A binder for this site on the hyaluronate-oligosaccharide-specific IIA component of the Lactococcus PTS system faces a mixed chemical surface. Methionine, leucine and isoleucine side chains lie close to aspartates and glutamates, mostly on helices, so the problem is to cover nonpolar surface without leaving a charge stripped of water and unpaired.

The target sequence was: MKALISGHAHFAEGMKSAVELITGPQADLLTLTFDEATNLEEYQEALNDFCKNGEEVAIFTDLLGGTPFNKAMIAKGDNEKVHIFTGTNLPMLIEFVSQGMMGTEVDLMLDLSVSTAKDGVTLDLALGKKMPEVEESDGI

The starting design, a helical minibinder of 82 residues, was: SELEELVPYLENIARRLALYVVFTVFPSGGMSPEAEEYFKREDRRARRLIQDVKDNPDADPEERRRKLEEALRILEELIEAQ

The two are predicted to dock like this:
């Protein structure tokens, strides 16, 4: 599935660079810069052009309610083949790319991307990683 | 509950396995095309089971347990295949 990252300043380019360090080159992971120099009409047109080709596509934005997110939602409109993520982090993008390479169906791919993103947000060690005490020694 | 702790444990196993297989084993040619398709199919099946449990916290506890036990069995088979 083709994807576009767009966020404030160097967010998009930085996130793509981090993904590619782990996964290798990702030609279908595009970037669109949003900063103080951005012309808002041209930015909206770029998002509209990305959304209009009739394929399943994803847009990854940095901040819920920020201009990238709001303009992406406008570009999506009623198009159910366009999927808008926000609060994008590196675990979200890695899960998305991995599931895309495995040919996972869209609904599961989207759900896994969000779930993995949330699970990657922690303070200190992830305390929820403790083993359940009983079930797995019996089930193995 | 024990089920609520098992979900993140299985998700962590599944993510670590996929990270290794998809980004290290697939590119190296370490699997036949048939083995790749088997991994993709079974991984998807395990992830769907875990996600269904996570998305339905009010479902029958015995059905939730059965789904997680099946997901664990699948992931163990995929690990052994490596």
């Amino acid at each position: 599935m083709k994807a576009l990252i767009s966020g404030h300043a160097h967010f998009a380019e930085g996130m793509k660079s981090a993904v590619e360090l782990i996964t290798g080159p990702q030609a279908d992971l595009l970037t669109l810069t949003f900063d103080e120099a951005t012309n808002l009409e041209e930015y909206q047109e770029a998002l509209n052009d990305f959304c209009k080709n009739g394929e399943e596509v994803a847009i990854f934005t940095d901040l819920l309610g920020g201009t990238p997110f709001n303009k992406a939602m406008i570009a999506k409109g009623d198009n159910e083949k366009v999927h808008i993520f926000t609060g994008t982090n590196l675990p979200m993008l890695i899960e998305f790319v991995s599931q895309g390479m495995m040919g996972t169906e869209v609904d599961l791919m989207l759900d896994l991307s969000v779930s993995t993103a949330k699970d990657g947000v922690t303070l200190d060690l992830a305390l929820g990683k403790k083993m359940p005490e009983v079930e797995e020694s019996d089930g193995i | 509950s024990e089920l609520e702790e098992l979900v993140p444990y299985l998700e962590n196993i599944a993510r670590r396995l996929a990270l290794y297989v998809v980004f290290t084993v697939f590119p190296s040619g370490g699997m036949s095309p048939e083995a790749e398709e088997y991994f993709k199919r079974e991984d998807r099946r395990a992830r769907r089971l875990i996600q269904d449990v996570k998305d339905n916290p009010d479902a029958d506890p015995e059905e939730r347990r059965r789904k997680l036990e099946e997901a664990l069995r699948i992931l163990e088979e995929l690990i052994e295949a490596q």

All structures and outcomes here were computed rather than measured, with the effect of each change inferred from a modelled complex. Each trial was made on the best design so far, called the template, and compared with it.

The first trial was L6M/F26L/R48D. On binder helix 1, L6 had no consistent partner and F26 only grazed target M102, while R48 on helix 2 formed salt bridges with target E105 and D107 and lay against L108. Predicted binding was essentially unchanged, and the template was kept. In a shifted pose, M6 reached target M131 and P132, L26 and D48 made no lasting contact, and binder R15 let go of target E95 and T116. New packing near the target's C-terminus may have offset the losses.

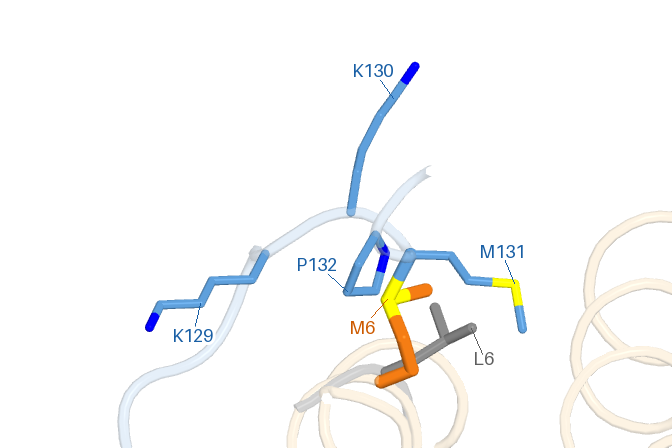
L6M near target K129, K130, M131 and P132, with the old binder laid onto the new pose, the old side chain gray, the new one orange and target residues blue. Here and below, any dashes link polar atoms that lie close in one sampled model; the description keeps to bonds found in a majority of the models.

R15N replaced a helix 1 arginine that paired with target E95 and D119 and hydrogen-bonded to T116. It was predicted to impair binding severely. The variant could not be placed reliably on the target. Asparagine is short and neutral, so it probably lacked both the reach and the charge to serve these carboxylates.

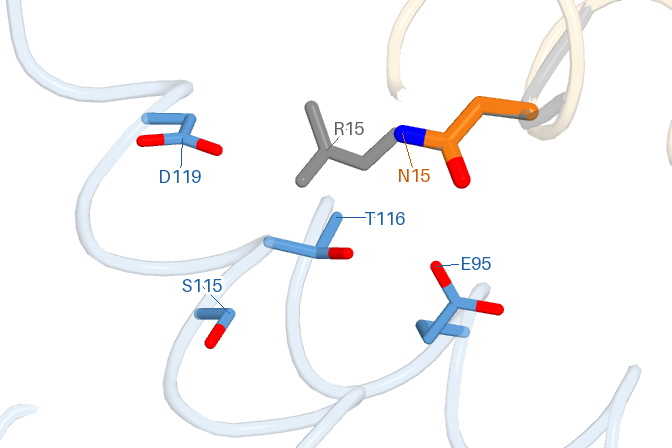
R15N laid onto the earlier design's pose, with target E95, S115, T116 and D119.

D55N altered a helix 2 aspartate that sat close to the like charge of target D111. Predicted affinity was higher, and this became the template. N55 hydrogen-bonded to D111, and binder Q51 gained a hydrogen bond to the same residue. Exchanging a carboxylate for an amide of nearly the same shape probably relieved repulsion while supplying a donor.

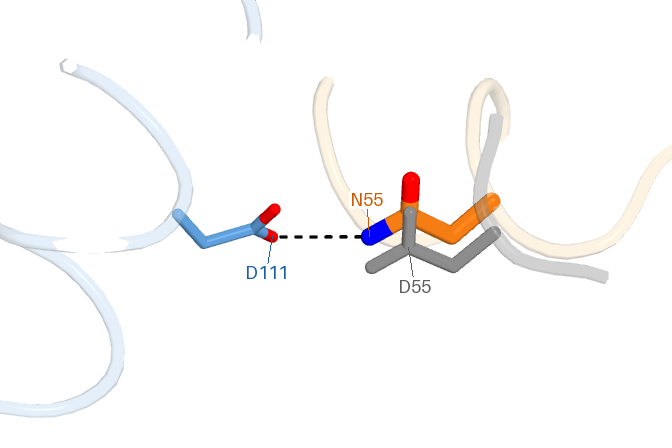
D55N beside target D111.

One helical turn away, Q51R changed a glutamine that rested on target L108, D111 and L112 and hydrogen-bonded to D111 and S115. Predicted binding was greatly reduced, and no dependable pose emerged. A positive charge might seem suited to an acidic neighbourhood, but arginine was probably too long for this niche, and its side chain cannot accept a hydrogen bond as an amide can.

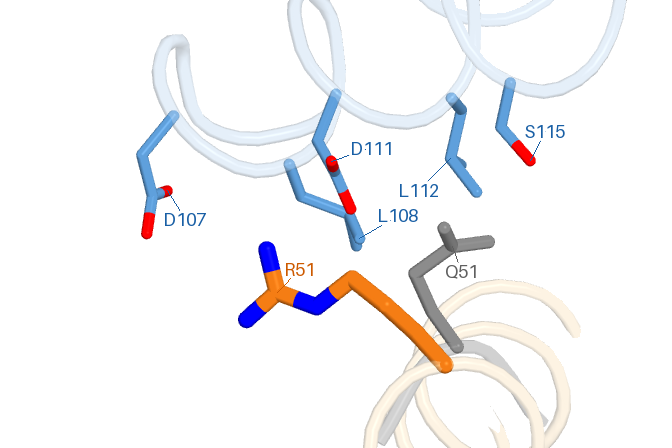
Q51R with target D107, L108, D111, L112 and S115.

Next came E5I/R44A/R47V. Binder E5, on helix 1, touched target P132 and the backbone of E133. On helix 2, R44 hydrogen-bonded to the backbone of target M102 and lay against T104, while R47 paired with target E95 and leaned on L112. The combination was predicted to be very harmful. With no trustworthy pose to inspect, the loss of the arginines was a plausible cause, though the trial could not separate the changes.

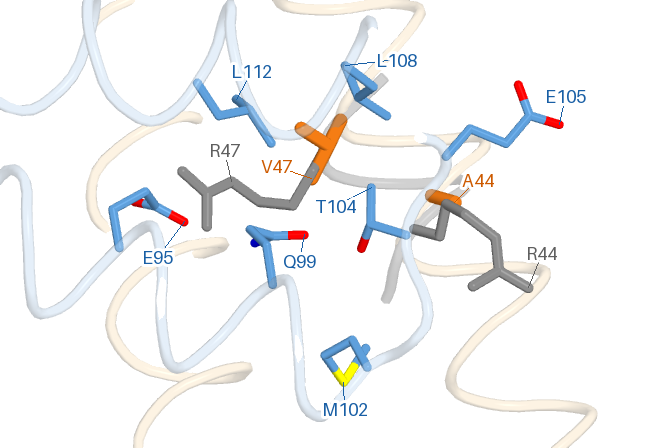
R47V and R44A with target E95, Q99, M102, T104, E105, L108 and L112.

L19E/F23L/R48K involved both interface helices. L19 brushed target I22 and I94, F23 covered target T23, V97, S98 and M101, and R48 bridged target E105 and D107. Predicted affinity was lower. The pose moved, leaving L23 on target T23 alone, K48 without salt bridges and E19 just skimming target I94 and S98. Reduced nonpolar coverage, lost ion pairs and the new charge could each have contributed.

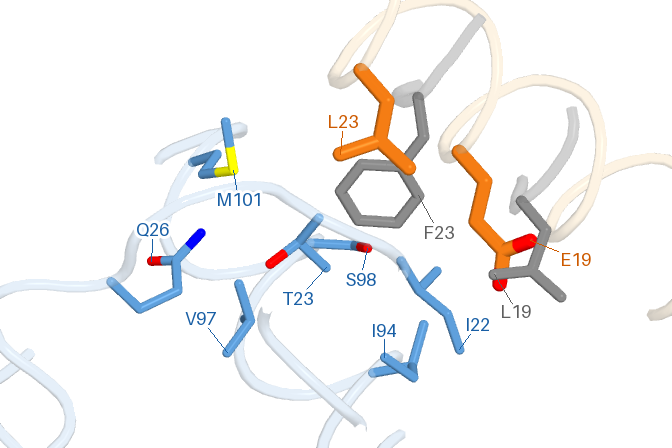
F23L and L19E with target I22, T23, Q26, I94, V97, S98 and M101.

K40Q replaced a helix 2 lysine that lay against target M102. The change was predicted to impair binding. Q40 still touched M102, so the contacts did not explain the result, although lysine's longer aliphatic stem or its charge may have suited this acidic target better.

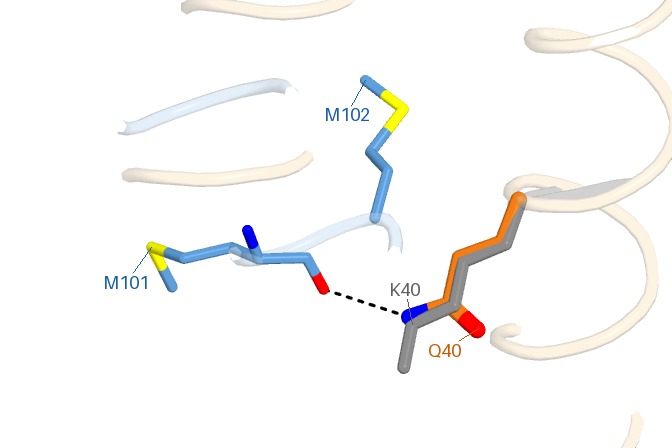
K40Q beside target M101 and M102.

R47K put a different cation in place of the arginine that engaged target E95 and L112. Predicted binding was reduced. K47 stayed on L112 but made no salt bridge with E95, which suggested that the pairing depended on arginine's length and broad guanidinium group as well as its charge.

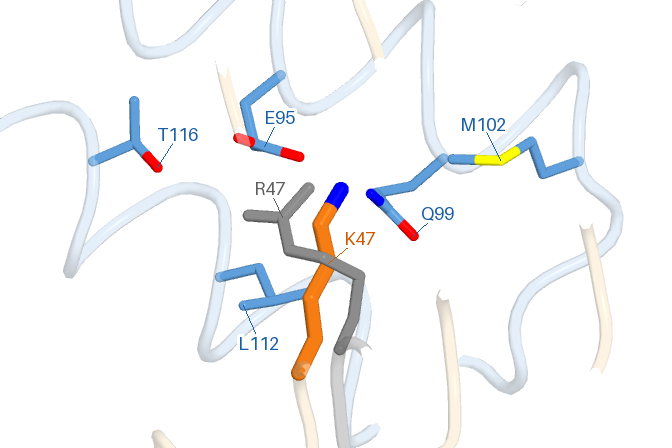
R47K with target E95, Q99, M102, L112 and T116.

V22L lengthened a helix 1 side chain that sat against target M101 and M102. It was predicted to improve binding and was carried forward with D55N. L22 retained the methionines and also reached target S98. Binder R44 gained packing against M102, while binder F23 gave up target V97 and S98. Leucine probably filled the space more completely, and it is also more comfortable in a helix than β-branched valine.

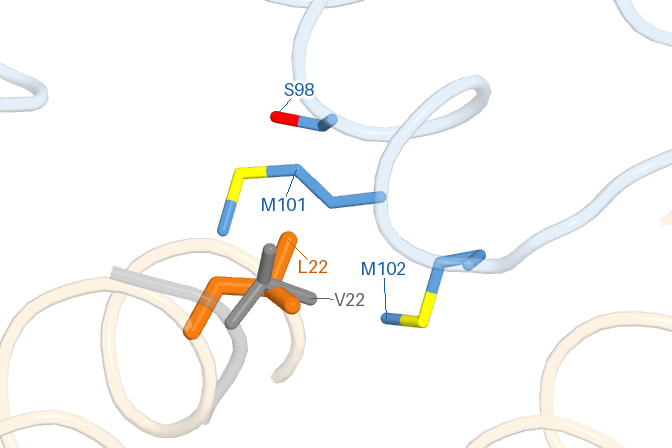
V22L with target S98, M101 and M102.

R65L changed a helix 3 arginine that had no regular contact with the target. It was predicted to be harmless but brought no gain, so it was not kept. L65 found no partner either, as expected for a position outside the interface.

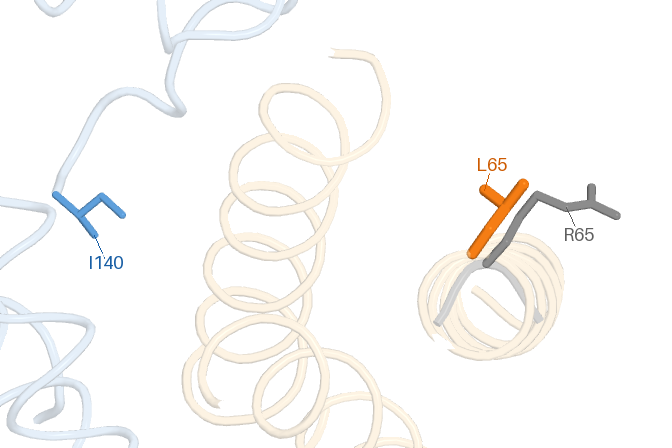
R65L with target I140.

L19D replaced the helix 1 leucine that now lightly touched target I94 and S98. Predicted affinity was lower. D19 made the same glancing contacts, which left the result unexplained. One possibility was the cost of partly burying an unpaired carboxylate beside a nonpolar residue, which would also fit the earlier trial containing L19E.

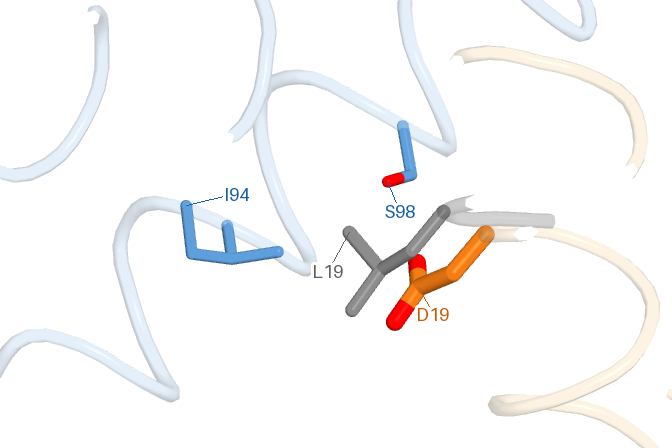
L19D near target I94 and S98.

In P8A/G30N/D43Y, neither P8 in helix 1 nor G30 in a loop had a persistent partner, while D43 on helix 2 lay against target M102. Predicted binding was improved, and all three changes entered the template. Y43 also rested on M102, binder R44 lost its packing there, and A8 and N30 stayed clear of the target. An aromatic ring is generally a better neighbour for methionine than a carboxylate, but removing a helical proline could also have helped, and the credit could not be assigned.

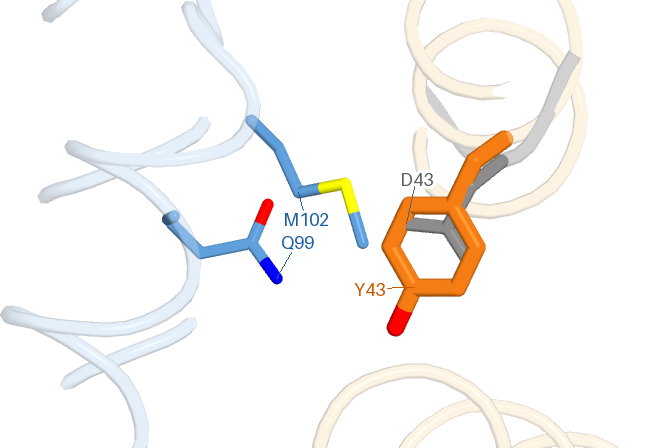
D43Y beside target Q99 and M102.

T24H altered a helix 1 threonine with no stable target contact. Predicted binding was about the same, and the template stood. H24 did not engage the target either, presumably because this position pointed away from the surface met by binder L22 and F23.

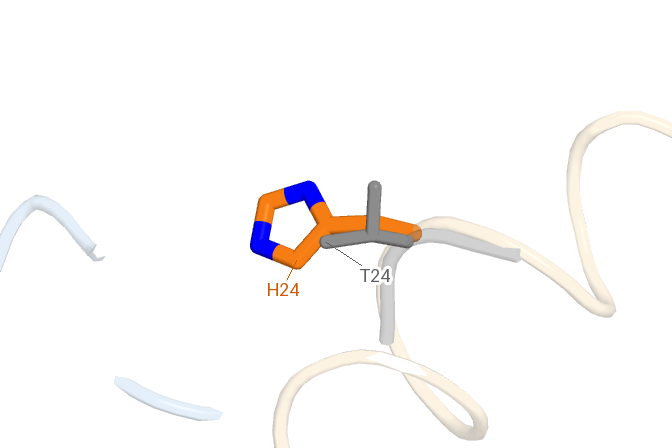
T24H, with no target residue near enough to be drawn.

L22F put a ring in place of the leucine lying on target S98, M101 and M102. This was predicted to be harmful. F22 held only M101, and the pose shifted, bringing binder Y9 and I79 against target V134 and I140, respectively. The space that accommodated leucine apparently did not suit a larger, flatter side chain.

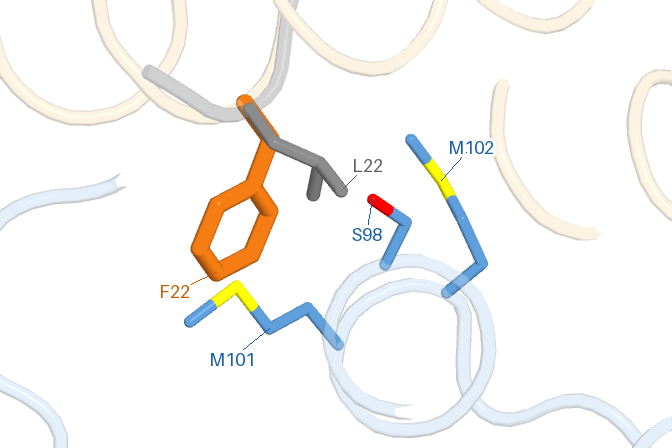
L22F with target S98, M101 and M102.

Q51F returned to the glutamine that packed among target L108, D111 and L112 and hydrogen-bonded to D111 and S115. Predicted binding was reduced. F51 preserved the packing but could not make the hydrogen bonds, and the bond from binder N55 to target D111 also disappeared. Together with Q51R, this suggested a need for a polar group of the right size.

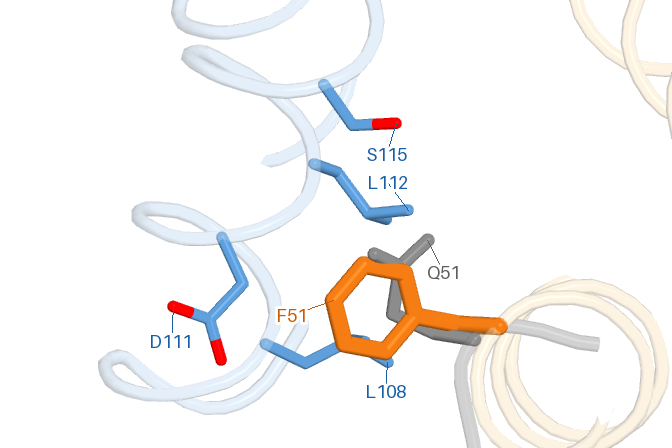
Q51F with target L108, D111, L112 and S115.

L19I/F23W/K40H followed. L19 skimmed target I94 and S98, F23 lay on target T23 and M101, and K40 touched target M102 and hydrogen-bonded to the backbone of M101. Predicted affinity was much lower. Yet I19 packed against I94, and W23 added contact with target V97 and a hydrogen bond to S98, while H40 kept M102 but lost the backbone bond. The contacts hardly accounted for so large a drop. Losing K40 had been unfavourable before, but strain from the indole or the β-branched isoleucine was also possible.

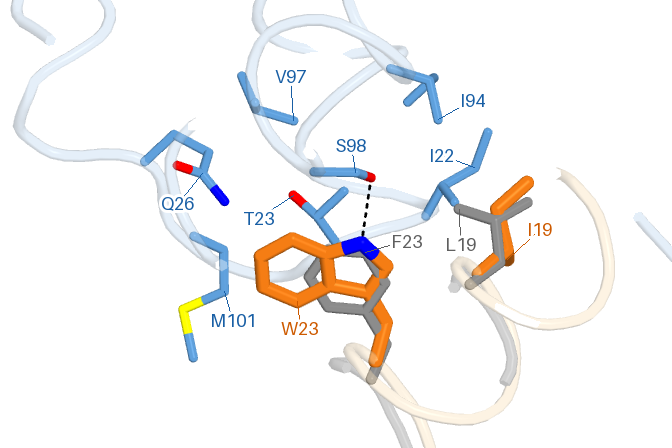
F23W and L19I with target I22, T23, Q26, I94, V97, S98 and M101.

R47V, this time alone, replaced the arginine that paired with target E95 and lay along L112. It was predicted to impair binding strongly. V47 touched target L108 in a displaced pose. Binder Y43 gained a hydrogen bond to target Q99, but binder Q51 and K54 parted from target D111 and D119, respectively. R47 therefore seemed to hold helix 2 in register, and its loss may have been enough to explain the earlier E5I/R44A/R47V result.

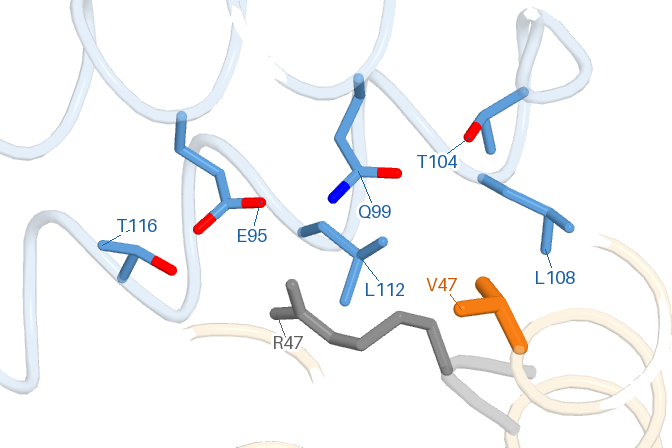
R47V with target E95, Q99, T104, L108, L112 and T116.

L22Y/R44E/K54R changed the leucine on target S98, M101 and M102, the arginine on target T104 and the M102 backbone, and the helix 2 lysine paired with target D119. Predicted binding was sharply reduced. Y22 kept only M101, which binder F23 lost. E44 touched T104 and hydrogen-bonded to the backbone of target E105, but sat near its negative charge. R54 preserved the salt bridge and added contact with target S115. The ring at position 22 and repulsion at 44 were the likelier causes, though neither was isolated here.

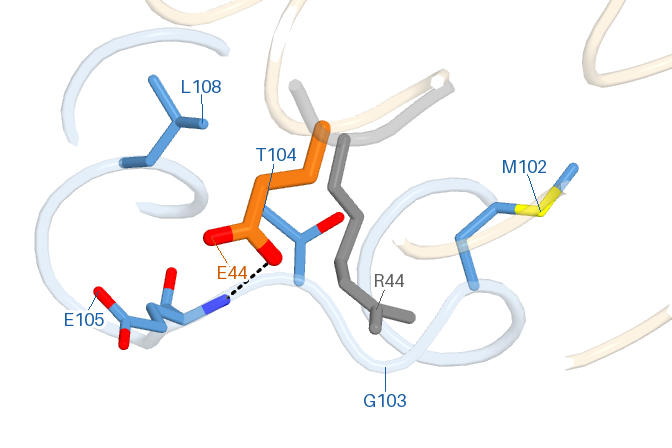
R44E with target M102, G103, T104, E105 and L108.

Y43I replaced the helix 2 tyrosine resting on target M102. The change was predicted to be harmful. I43 still met M102, but binder F39 lost its contact with that methionine and binder R15 its salt bridge to target D119. The broad ring may have supported the surrounding interface in a way that a compact, branched side chain could not.

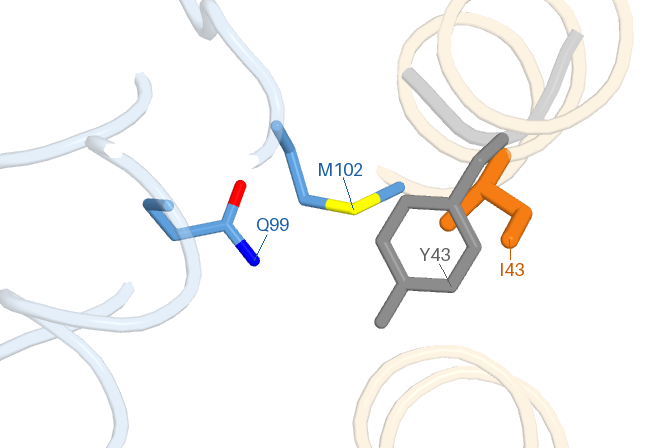
Y43I beside target Q99 and M102.

The best design overall carried P8A/V22L/G30N/D43Y/D55N. Its predicted binding was much improved over the start, and its interface was modelled with confidence.

Its sequence was: SELEELVAYLENIARRLALYVLFTVFPSGNMSPEAEEYFKREYRRARRLIQDVKNNPDADPEERRRKLEEALRILEELIEAQ

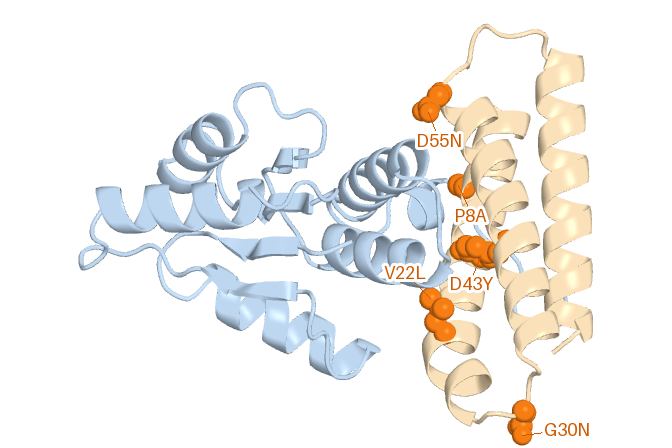
The whole final complex, with the target pale blue, the binder pale orange and the side chains that differ from the start as orange spheres.

Taken together, the predictions favoured a binder that wraps target M101 and M102 in nonpolar side chains and meets the surrounding acids with well-matched polar groups. Around the methionines, they preferred leucine at binder position 22 to either valine or an aromatic ring, tyrosine to isoleucine at 43, and lysine to glutamine at 40. Binder F23 and F39 completed that cover, and R44 held the backbone of target M102.

On the acidic surface, the predictions favoured arginine at binder position 15 for target T116 and D119, and at 47 for target E95, where even lysine fell short. They also favoured amides at 51 and 55 facing target D111. Binder R48 paired with target E105 and D107, and binder K54 with target D119, although neither was changed alone. The things to avoid, by these predictions, were carboxylates at binder positions 19 and 55 and probably 44, shorter side chains at 15 and 47, and anything bulkier than leucine at 22 or glutamine at 51.